The binding site on this MucR family transcriptional regulator from Rhodobacterales poses a problem of mixed chemistry. Arginines and glutamates lie close to leucines and exposed backbone, so an antibody Fv must accommodate both signs of charge alongside nonpolar surface and hydrogen-bonding groups. All structures and outcomes here are computed predictions, plausible but unverified by measurement.

Target sequence: MSGTGAGDGSGRGLRPRPAVPVETSVTPDYIICLETGRKLVLLRRHLRERLNLTPEEYRRKWGLPPEYPMAAPNYARKRAQIYP

Starting Fv: VH: EVQLQESGPSLVKPSQTLSLTCSVTGDSDTDGAWSWIRKFPGNKLEYMGYILYSGYAVYHPSLKSRISITRDTSKNQYYLQLNSVTTEDTATYYCARGSLQYWGQGTSVTVSS VL: DIVLTQSPATLSVTPGDSVSLSCRASQSVDDDLHWYQQKSHESPRLLIKYASERVSGIPSRFSGSGSGTDFTLSINSVETEDFGMYFCQQGKDEPRTFGGGTKLEIK

In silico complex, binder last:
């Protein structure tokens, strides 16, 4: 079972398109969740805790590459600047 | 405070459809997930499936031919429908929010002639 | 399906004892492993998320450790209200699965 919602037994209320275009969903300071439209620094926790989706399930649903980030790029850089 | 409460019949005959409702209060969040879990006699837990607010649903593979999880967002209610039940579907049924942070009280369902 | 094997099945202790409960996964679940407590006639309660993160409001005597396939829930100085069932649960893969549980009971 892929979790795409197109499979057997899934509901028919799937969102036909993402909340924003994929190509504009990642910025250095935040990521926009394609399912909910929320702006987030930490996408993984939003997916897991609110939506019960793993990053892999989310990437599969939206056709995203394996390197599509789960946290805003500047988040990791901020940690290096503050706590080398 | 988020509160969840399951309701529905406590006794269902074999081959009938089990229908349960999860009523939610104290939660204004409209973009999350809602899950159904059951506990069999003997304390075995099974994650039956979940639905997102958008209507996107995921089901346990062993149930997908007879399960339906739906919602009515205007009533803050989430529904479980399980067709063609057998005595092996006797369990306590729970609804839960998200990745199981909040659980309902559970409702005991017996499938018997 | 990822099978979670909990041991021991039953653990009989006296209040004040410290205990460790084991959960072993049939394949790596990374840190996507969560612990629940269920007392008689109550719903499960989330104690530890992501292997080691204690949920707000859970007493500090509860702690979790491990990653990959081997996980431990520790309870330092068991109190009378701690007796009941403990379940682990993985969210790494579909279907989501629970362990068979450990019953913590008074000796």
């Amino acid at each position: 079972m892929s979790g795409t919602g197109a499979g057997d037994g899934s509901g028919r209320g799937l969102r036909p398109r993402p909340a924003v275009p994929v190509e504009t969903s990642v910025t250095p300071d935040y990521i926009i969740c394609l399912e909910t439209g929320r702006k987030l620094v930490l996408l993984r926790r939003h997916l897991r805790e609110r939506l019960n989706l793993t990053p892999e399930e989310y990437r599969r649903k939206w056709g995203l590459p394996p390197e599509y980030p789960m946290a805003a790029p500047n988040y990791a850089r901020k940690r290096a600047q503050i706590y080398p | 405070e988020v509160q969840l409460q399951e309701s529905g019949p406590s006794l269902v005959k074999p081959s009938q459809t089990l229908s349960l409702t999860c009523s939610v209060t104290g939660d204004s969040d409209t973009d999350g997930a809602w899950s159904w879990i059951r506990k069999f006699p003997g304390n075995k837990l099974e994650y039956m499936g979940y639905i997102l607010y958008s209507g996107y649903a995921v089901y346990h593979p062993s149930l997908k031919s007879r399960i339906s999880i739906t919602r009515d967002t205007s009533k803050n209610q989430y529904y479980l429908q399980l067709n063609s039940v057998t005595t092996e579907d006797t369990a306590t049924y729970y609804c839960a929010r998200g990745s199981l942070q909040y659980w309902g009280q559970g409702t005991s369902v017996t499938v018997s002639s | 399906d990822i099978v979670l094997t909990q041991s021991p099945a039953t653990l009989s202790v006296t209040p004040g004892d410290s205990v460790s409960l084991s959960c072993r996964a049939s394949q790596s679940v990374d840190d996507d492993l969560h612990w629940y407590q269920q007392k008689s006639h109550e719903s499960p309660r989330l104690l530890i998320k992501y292997a080691s993160e204690r949920v707000s409001g859970i007493p500090s005597r509860f702690s979790g450790s491990g990653s990959g396939t081997d996980f431990t829930l520790s309870i330092n100085s068991v109190e009378t209200e701690d007796f009941g069932m403990y379940f682990c649960q993985q969210g790494k893969d579909e279907p989501r699965t629970f362990g068979g549980g450990t019953k913590l009971e008074i000796k």

HC and LC denote the binder's heavy and light chains, each numbered sequentially rather than by an antibody convention. Each mutant is made from, and compared with, the incumbent, the best design so far.

## Mutant 1: HC Gln101

Following the introduction of aspartate in place of HC Gln101, the complex is predicted to be far less stable. The glutamine, in CDR-H3, grazes target Glu49, whereas the aspartate makes no lasting contact. The binder repositions, and HC Asp29 loses its salt bridge to target Arg38. Repulsion between the new carboxylate and Glu49 may be responsible. Gln101 stays.

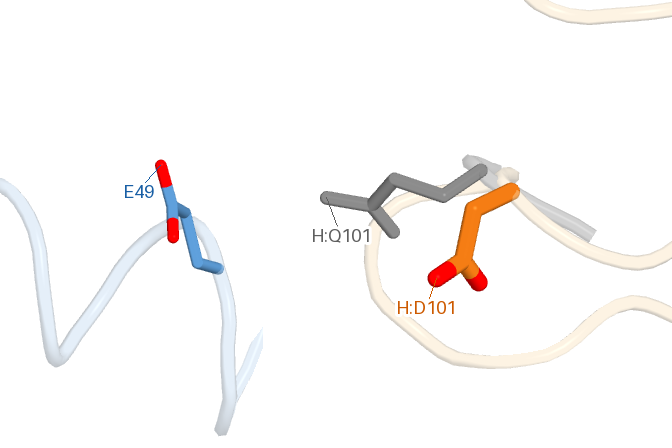
Aspartate in place of HC Gln101 near target Glu49, with the old side chain gray, the new one orange and target residues blue. Each close-up shows one of several predicted models, with close polar atoms joined by dashes; a bond that most other predictions lack is treated as absent in the text.

## Mutant 2: HC Leu52

With valine in place of HC Leu52, predicted binding suffers greatly. This CDR-H2 leucine rests against target Glu35 and Leu51, and the mutant cannot be placed reliably on the target. Valine is shorter and branches nearer the backbone, so it probably fails to fill the same space. Leucine is retained.

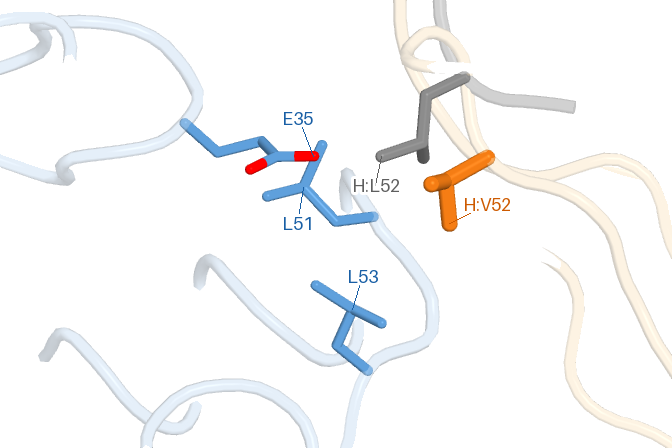
Valine in place of HC Leu52, with target Glu35, Leu51 and Leu53.

## Mutant 3: HC Ser99 and LC Lys92

It seems from the model that glycine in place of HC Ser99, together with glutamine in place of LC Lys92, is highly unfavorable to binding. Ser99, in CDR-H3, hydrogen-bonds to the backbone of target Arg48 and pairs backbone to backbone with target Glu49. Lys92, in CDR-L3, only brushes target Thr54. No dependable binding mode emerges. Glycine might loosen the paired backbone, but the two changes are not separated, and neither is adopted here.

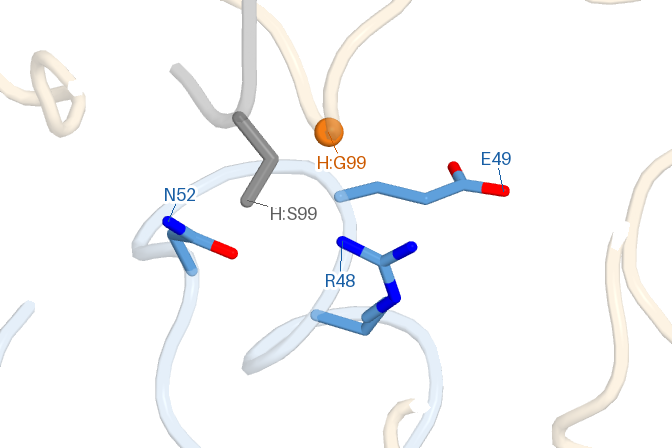
Glycine in place of HC Ser99, with target Arg48, Glu49 and Asn52.

## Mutant 4: LC Arg96

The mutant with asparagine in place of LC Arg96 is expected to bind far less strongly. Although it lies near the like charge of target Arg48, this CDR-L3 arginine forms a salt bridge with target Glu57 and hydrogen-bonds to the backbone of target Asn52. The mutant's placement is uncertain, presumably because a short, neutral amide cannot serve both partners. Arginine remains.

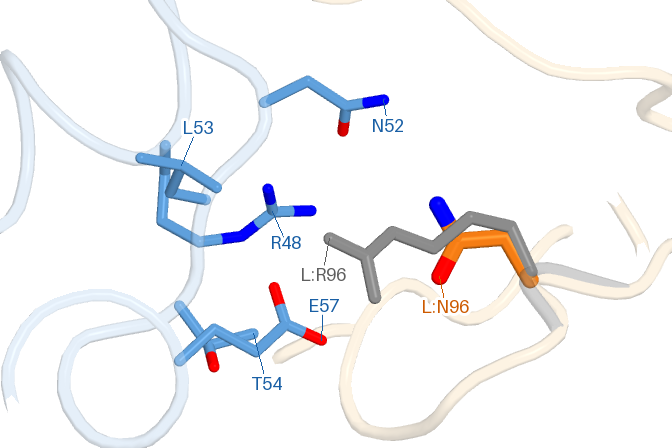
Asparagine in place of LC Arg96, laid onto the earlier design's pose, with target Arg48, Asn52 and Glu57.

## Mutant 5: HC Gly32

With tryptophan in place of HC Gly32, the modelled binder holds the target more firmly. Glycine leaves this CDR-H1 position only fleetingly in touch with target Arg50 and Leu51. Tryptophan lies against Arg50, and its broad aromatic face is a plausible partner for an arginine side chain. The binder also resettles, relieving close approaches between HC Arg97 and target Arg50 and between LC Lys49 and target Arg45. This mutant becomes the incumbent.

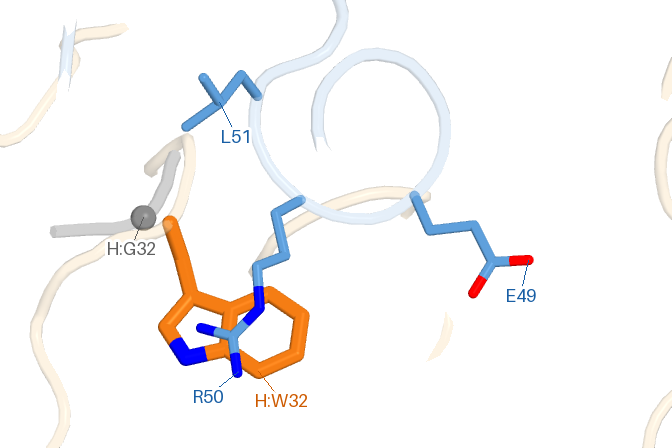
Tryptophan in place of HC Gly32, with target Glu49, Arg50 and Leu51.

## Mutant 6: HC Ala33 and LC Tyr50

Introduced together, leucine in place of HC Ala33 and arginine in place of LC Tyr50 severely compromise predicted affinity. Ala33, in CDR-H1, pairs its backbone with that of target Arg50 and nestles against target Leu51. Tyr50, in CDR-L2, lies along target Arg48 and hydrogen-bonds to its backbone. The mutant finds no convincing orientation. Leucine may crowd a tight space, or arginine may repel Arg48, and both changes are discarded.

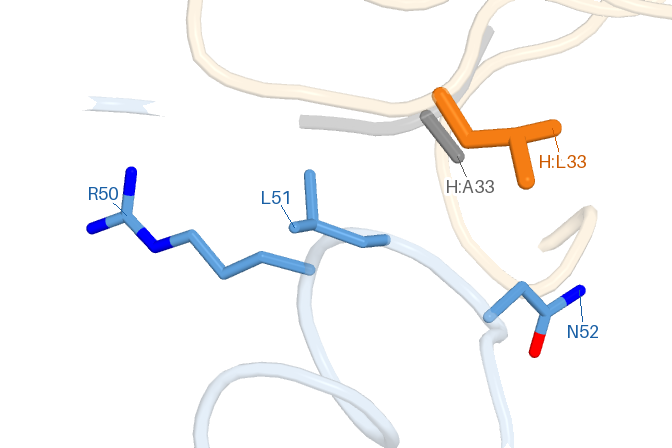
Leucine in place of HC Ala33, with target Arg50, Leu51 and Asn52.

## Mutant 7: LC Lys92 and LC Glu94

Following the introduction of glutamine in place of both LC Lys92 and LC Glu94, the computed complex is more stable. In CDR-L3, Lys92 skims target Thr54 and Glu57, while Glu94 holds a negative charge close to Glu57. Afterward Gln92 brushes Thr54 and Gln94 brushes Glu57, and the salt bridge to target Arg48 passes from LC Asp31 to LC Asp32. Relief of the repulsion with Glu57 is a reasonable explanation, though neither change is tested alone. Both enter the incumbent.

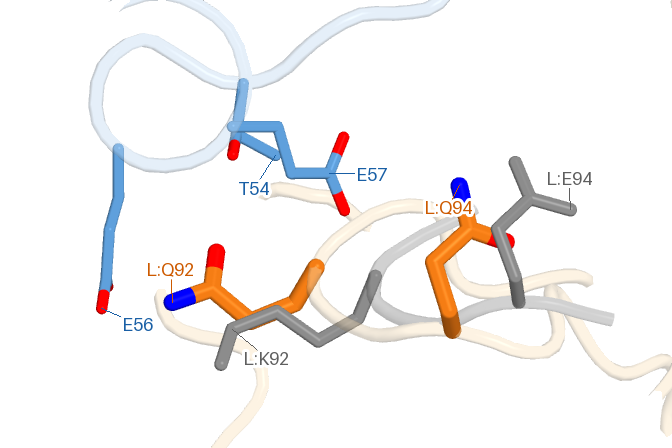
Glutamine in place of LC Lys92 and LC Glu94, with target Thr54, Glu56 and Glu57.

## Mutant 8: HC Trp32

With aspartate in place of HC Trp32, predicted binding suffers. Aspartate keeps contact with target Arg50 and even adds a salt bridge to it, while the binder moves somewhat. A charge pair must repay the cost of shedding water, and here it apparently offers less than the large ring does. Tryptophan stays.

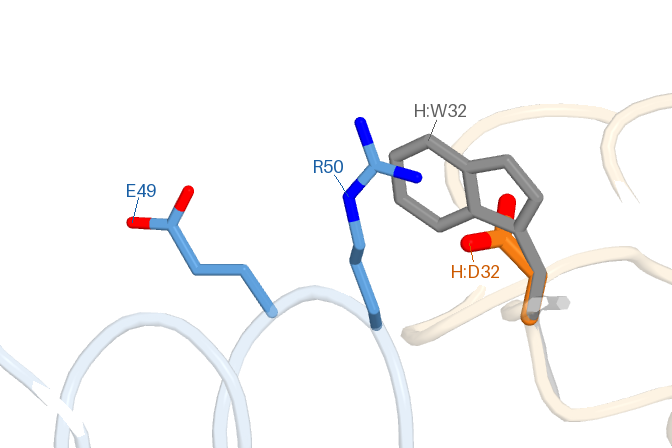
Aspartate in place of HC Trp32, with target Glu49 and Arg50.

## Mutant 9: HC Ala57

It seems that threonine in place of HC Ala57 is inconsequential for modelled binding. Neither side chain at this CDR-H2 position engages the target consistently, so the added hydroxyl probably has little to offer. The incumbent is unchanged.

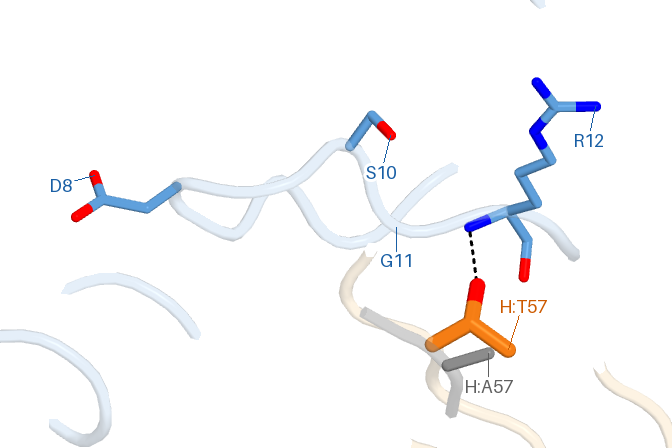
Threonine in place of HC Ala57, with target Asp8, Ser10 and Arg12.

## Mutant 10: LC Glu53

The mutant with tyrosine in place of LC Glu53 is expected to bind about as strongly as the incumbent. The CDR-L2 glutamate's salt bridge to target Arg45 disappears, and the new tyrosine finds no regular partner. As the binder adjusts, LC Tyr50 moves from target Arg45 and Glu49 to Arg48. Either the bridge is worth little or the rearrangement compensates. Glu53 is kept.

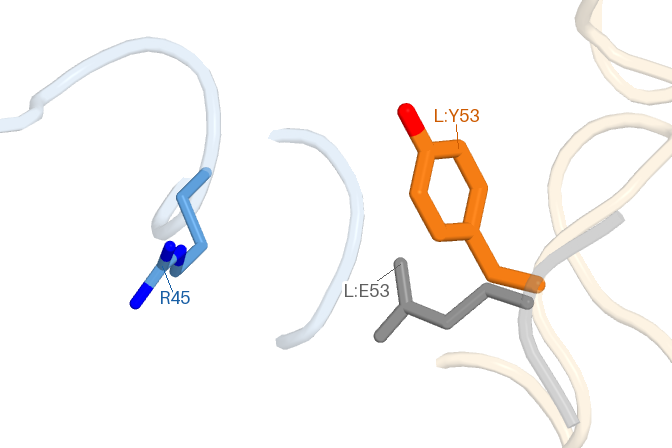
Tyrosine in place of LC Glu53, with target Arg45.

## Mutant 11: LC Asp93

With phenylalanine in place of LC Asp93, the modelled binder holds the target about as firmly. Neither residue at this CDR-L3 position makes sustained contact, which likely explains why so drastic a change in chemistry passes unnoticed. It is not carried forward.

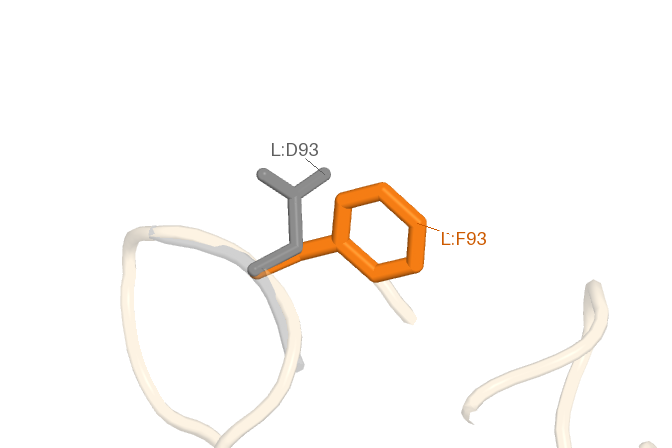
Phenylalanine in place of LC Asp93, with no target residue near enough to draw.

## Mutant 12: HC Tyr53

Introduced into the binder, proline in place of HC Tyr53 improves predicted affinity. The tyrosine has no persistent contact, whereas proline fits against target Thr36 and Leu51. Its CDR-H2 neighbors also gain: HC Leu52 reaches target Leu53, and the backbone of HC Ser54 hydrogen-bonds to target Glu35. Some light-chain contacts lapse, including the bridge from LC Asp32 to target Arg48. Proline's compact ring may both fill a nonpolar niche and hold the loop in a suitable shape. This mutant is the new incumbent.

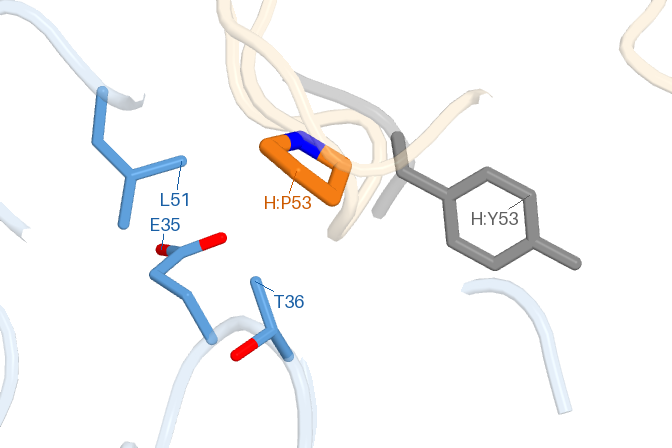
Proline in place of HC Tyr53, with target Glu35, Thr36 and Leu51.

## Mutant 13: HC Trp32

Following the introduction of valine in place of HC Trp32, the complex is predicted to be less stable. Valine still touches target Arg50, but the like charge of HC Arg97 again comes close to that arginine. Since glycine, aspartate and valine all trail tryptophan, a large aromatic surface appears to matter more than charge or nonpolar character alone. Trp32 remains.

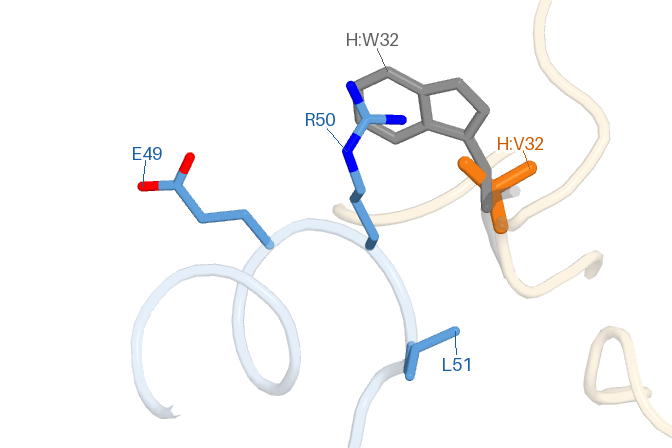
Valine in place of HC Trp32, with target Glu49, Arg50 and Leu51.

## Mutant 14: HC Ser99

With glutamine in place of HC Ser99, predicted binding is essentially unaffected. Both residues lie against target Glu49 and hydrogen-bond to it backbone to backbone. The position thus seems to work mainly through its main chain, which the glycine of mutant 3 may have left too flexible. Serine is retained.

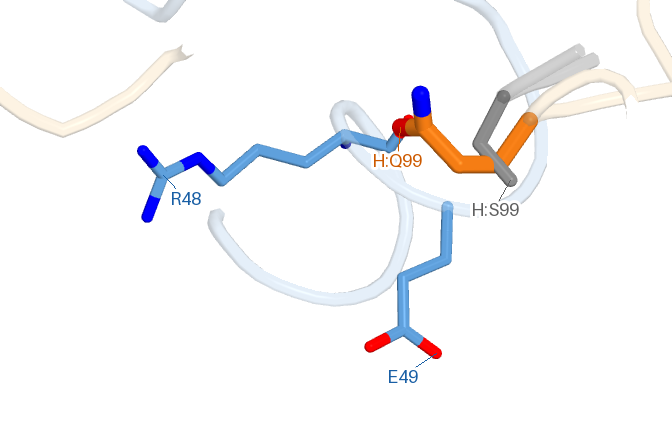
Glutamine in place of HC Ser99, with target Arg48 and Glu49.

## Mutant 15: LC Asp31

It seems that glutamate in place of LC Asp31 makes little difference to computed binding. The CDR-L1 aspartate forms a salt bridge with target Arg48 that the longer glutamate does not maintain. This bridge has come and gone in earlier mutants and probably contributes little. The incumbent stands.

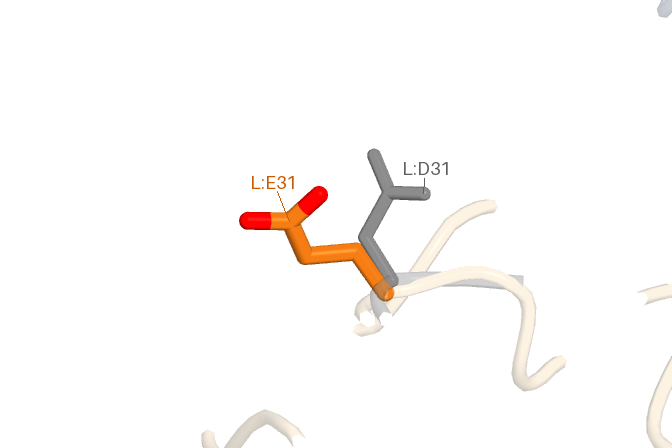
Glutamate in place of LC Asp31, with the old binder laid onto the new pose and no target residue near enough to draw.

## Mutant 16: HC Tyr50 and LC Arg96

The mutant with tryptophan in place of HC Tyr50 and valine in place of LC Arg96 is expected to bind far less strongly. In CDR-H2, tryptophan preserves the tyrosine's contact and backbone hydrogen bond with target Asn52, and also bonds to the backbone of target Leu51. Valine only grazes Asn52, forfeiting the arginine's hydrogen bonds to it and the salt bridge to target Glu57. HC Tyr47 loses its bond to Asn52 as well. Mutant 4 makes the missing arginine the likelier cause, although tryptophan may share the blame. Neither change is kept.

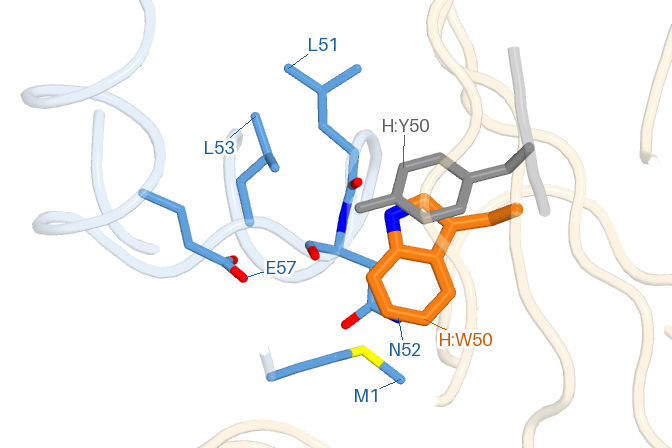
Tryptophan in place of HC Tyr50, with target Leu51, Asn52, Leu53 and Glu57.

## The resulting design

The best design overall is mutant 12, which carries HC Trp32, HC Pro53, LC Gln92 and LC Gln94. Its interface is modelled with confidence, and it is predicted to bind far better than the starting Fv.

Final Fv: VH: EVQLQESGPSLVKPSQTLSLTCSVTGDSDTDWAWSWIRKFPGNKLEYMGYILPSGYAVYHPSLKSRISITRDTSKNQYYLQLNSVTTEDTATYYCARGSLQYWGQGTSVTVSS VL: DIVLTQSPATLSVTPGDSVSLSCRASQSVDDDLHWYQQKSHESPRLLIKYASERVSGIPSRFSGSGSGTDFTLSINSVETEDFGMYFCQQGQDQPRTFGGGTKLEIK

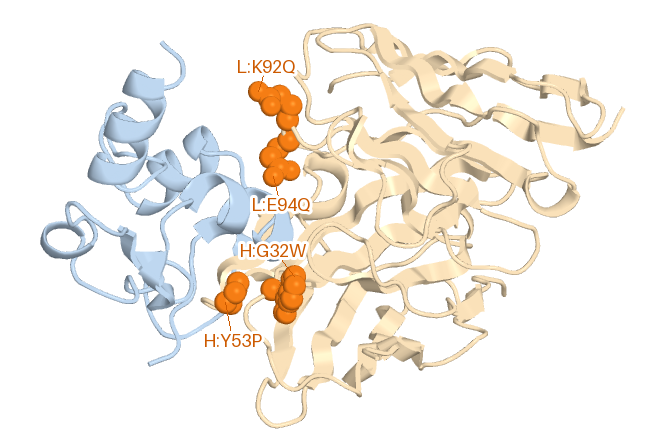
The final complex, with the target pale blue, the binder pale orange and side chains that differ from the start as orange spheres.

## What the target asks of a binder

The predictions favor a binder centered on target Glu49 through Asn52. Target Arg50 is best met by a large aromatic ring at HC position 32, while HC Asp29 bridges to it and joins HC Asp31 in pairing with target Arg38. HC Ala33 and HC Ser99 supply backbone hydrogen bonds, with glutamine also tolerated at 99. Around target Leu51, the preferred side chains are leucine at HC 52 and proline at HC 53. Target Asn52 takes hydrogen bonds from HC Tyr47, HC Tyr50 and LC Arg96, whose long, positive side chain also reaches target Glu57.

The models disfavor shortening HC Leu52, HC Trp32 or LC Arg96, and placing an acid at HC 101 near target Glu49. Neutral glutamines at LC 92 and 94 are favored as a pair. Glycine at HC 99, leucine at HC 33, arginine at LC 50 and tryptophan at HC 50 warrant caution, though each is seen only alongside another change. Little is predicted to hinge on the changes tried at HC 57 and LC 93, or on the salt bridges from LC 31 and LC 53.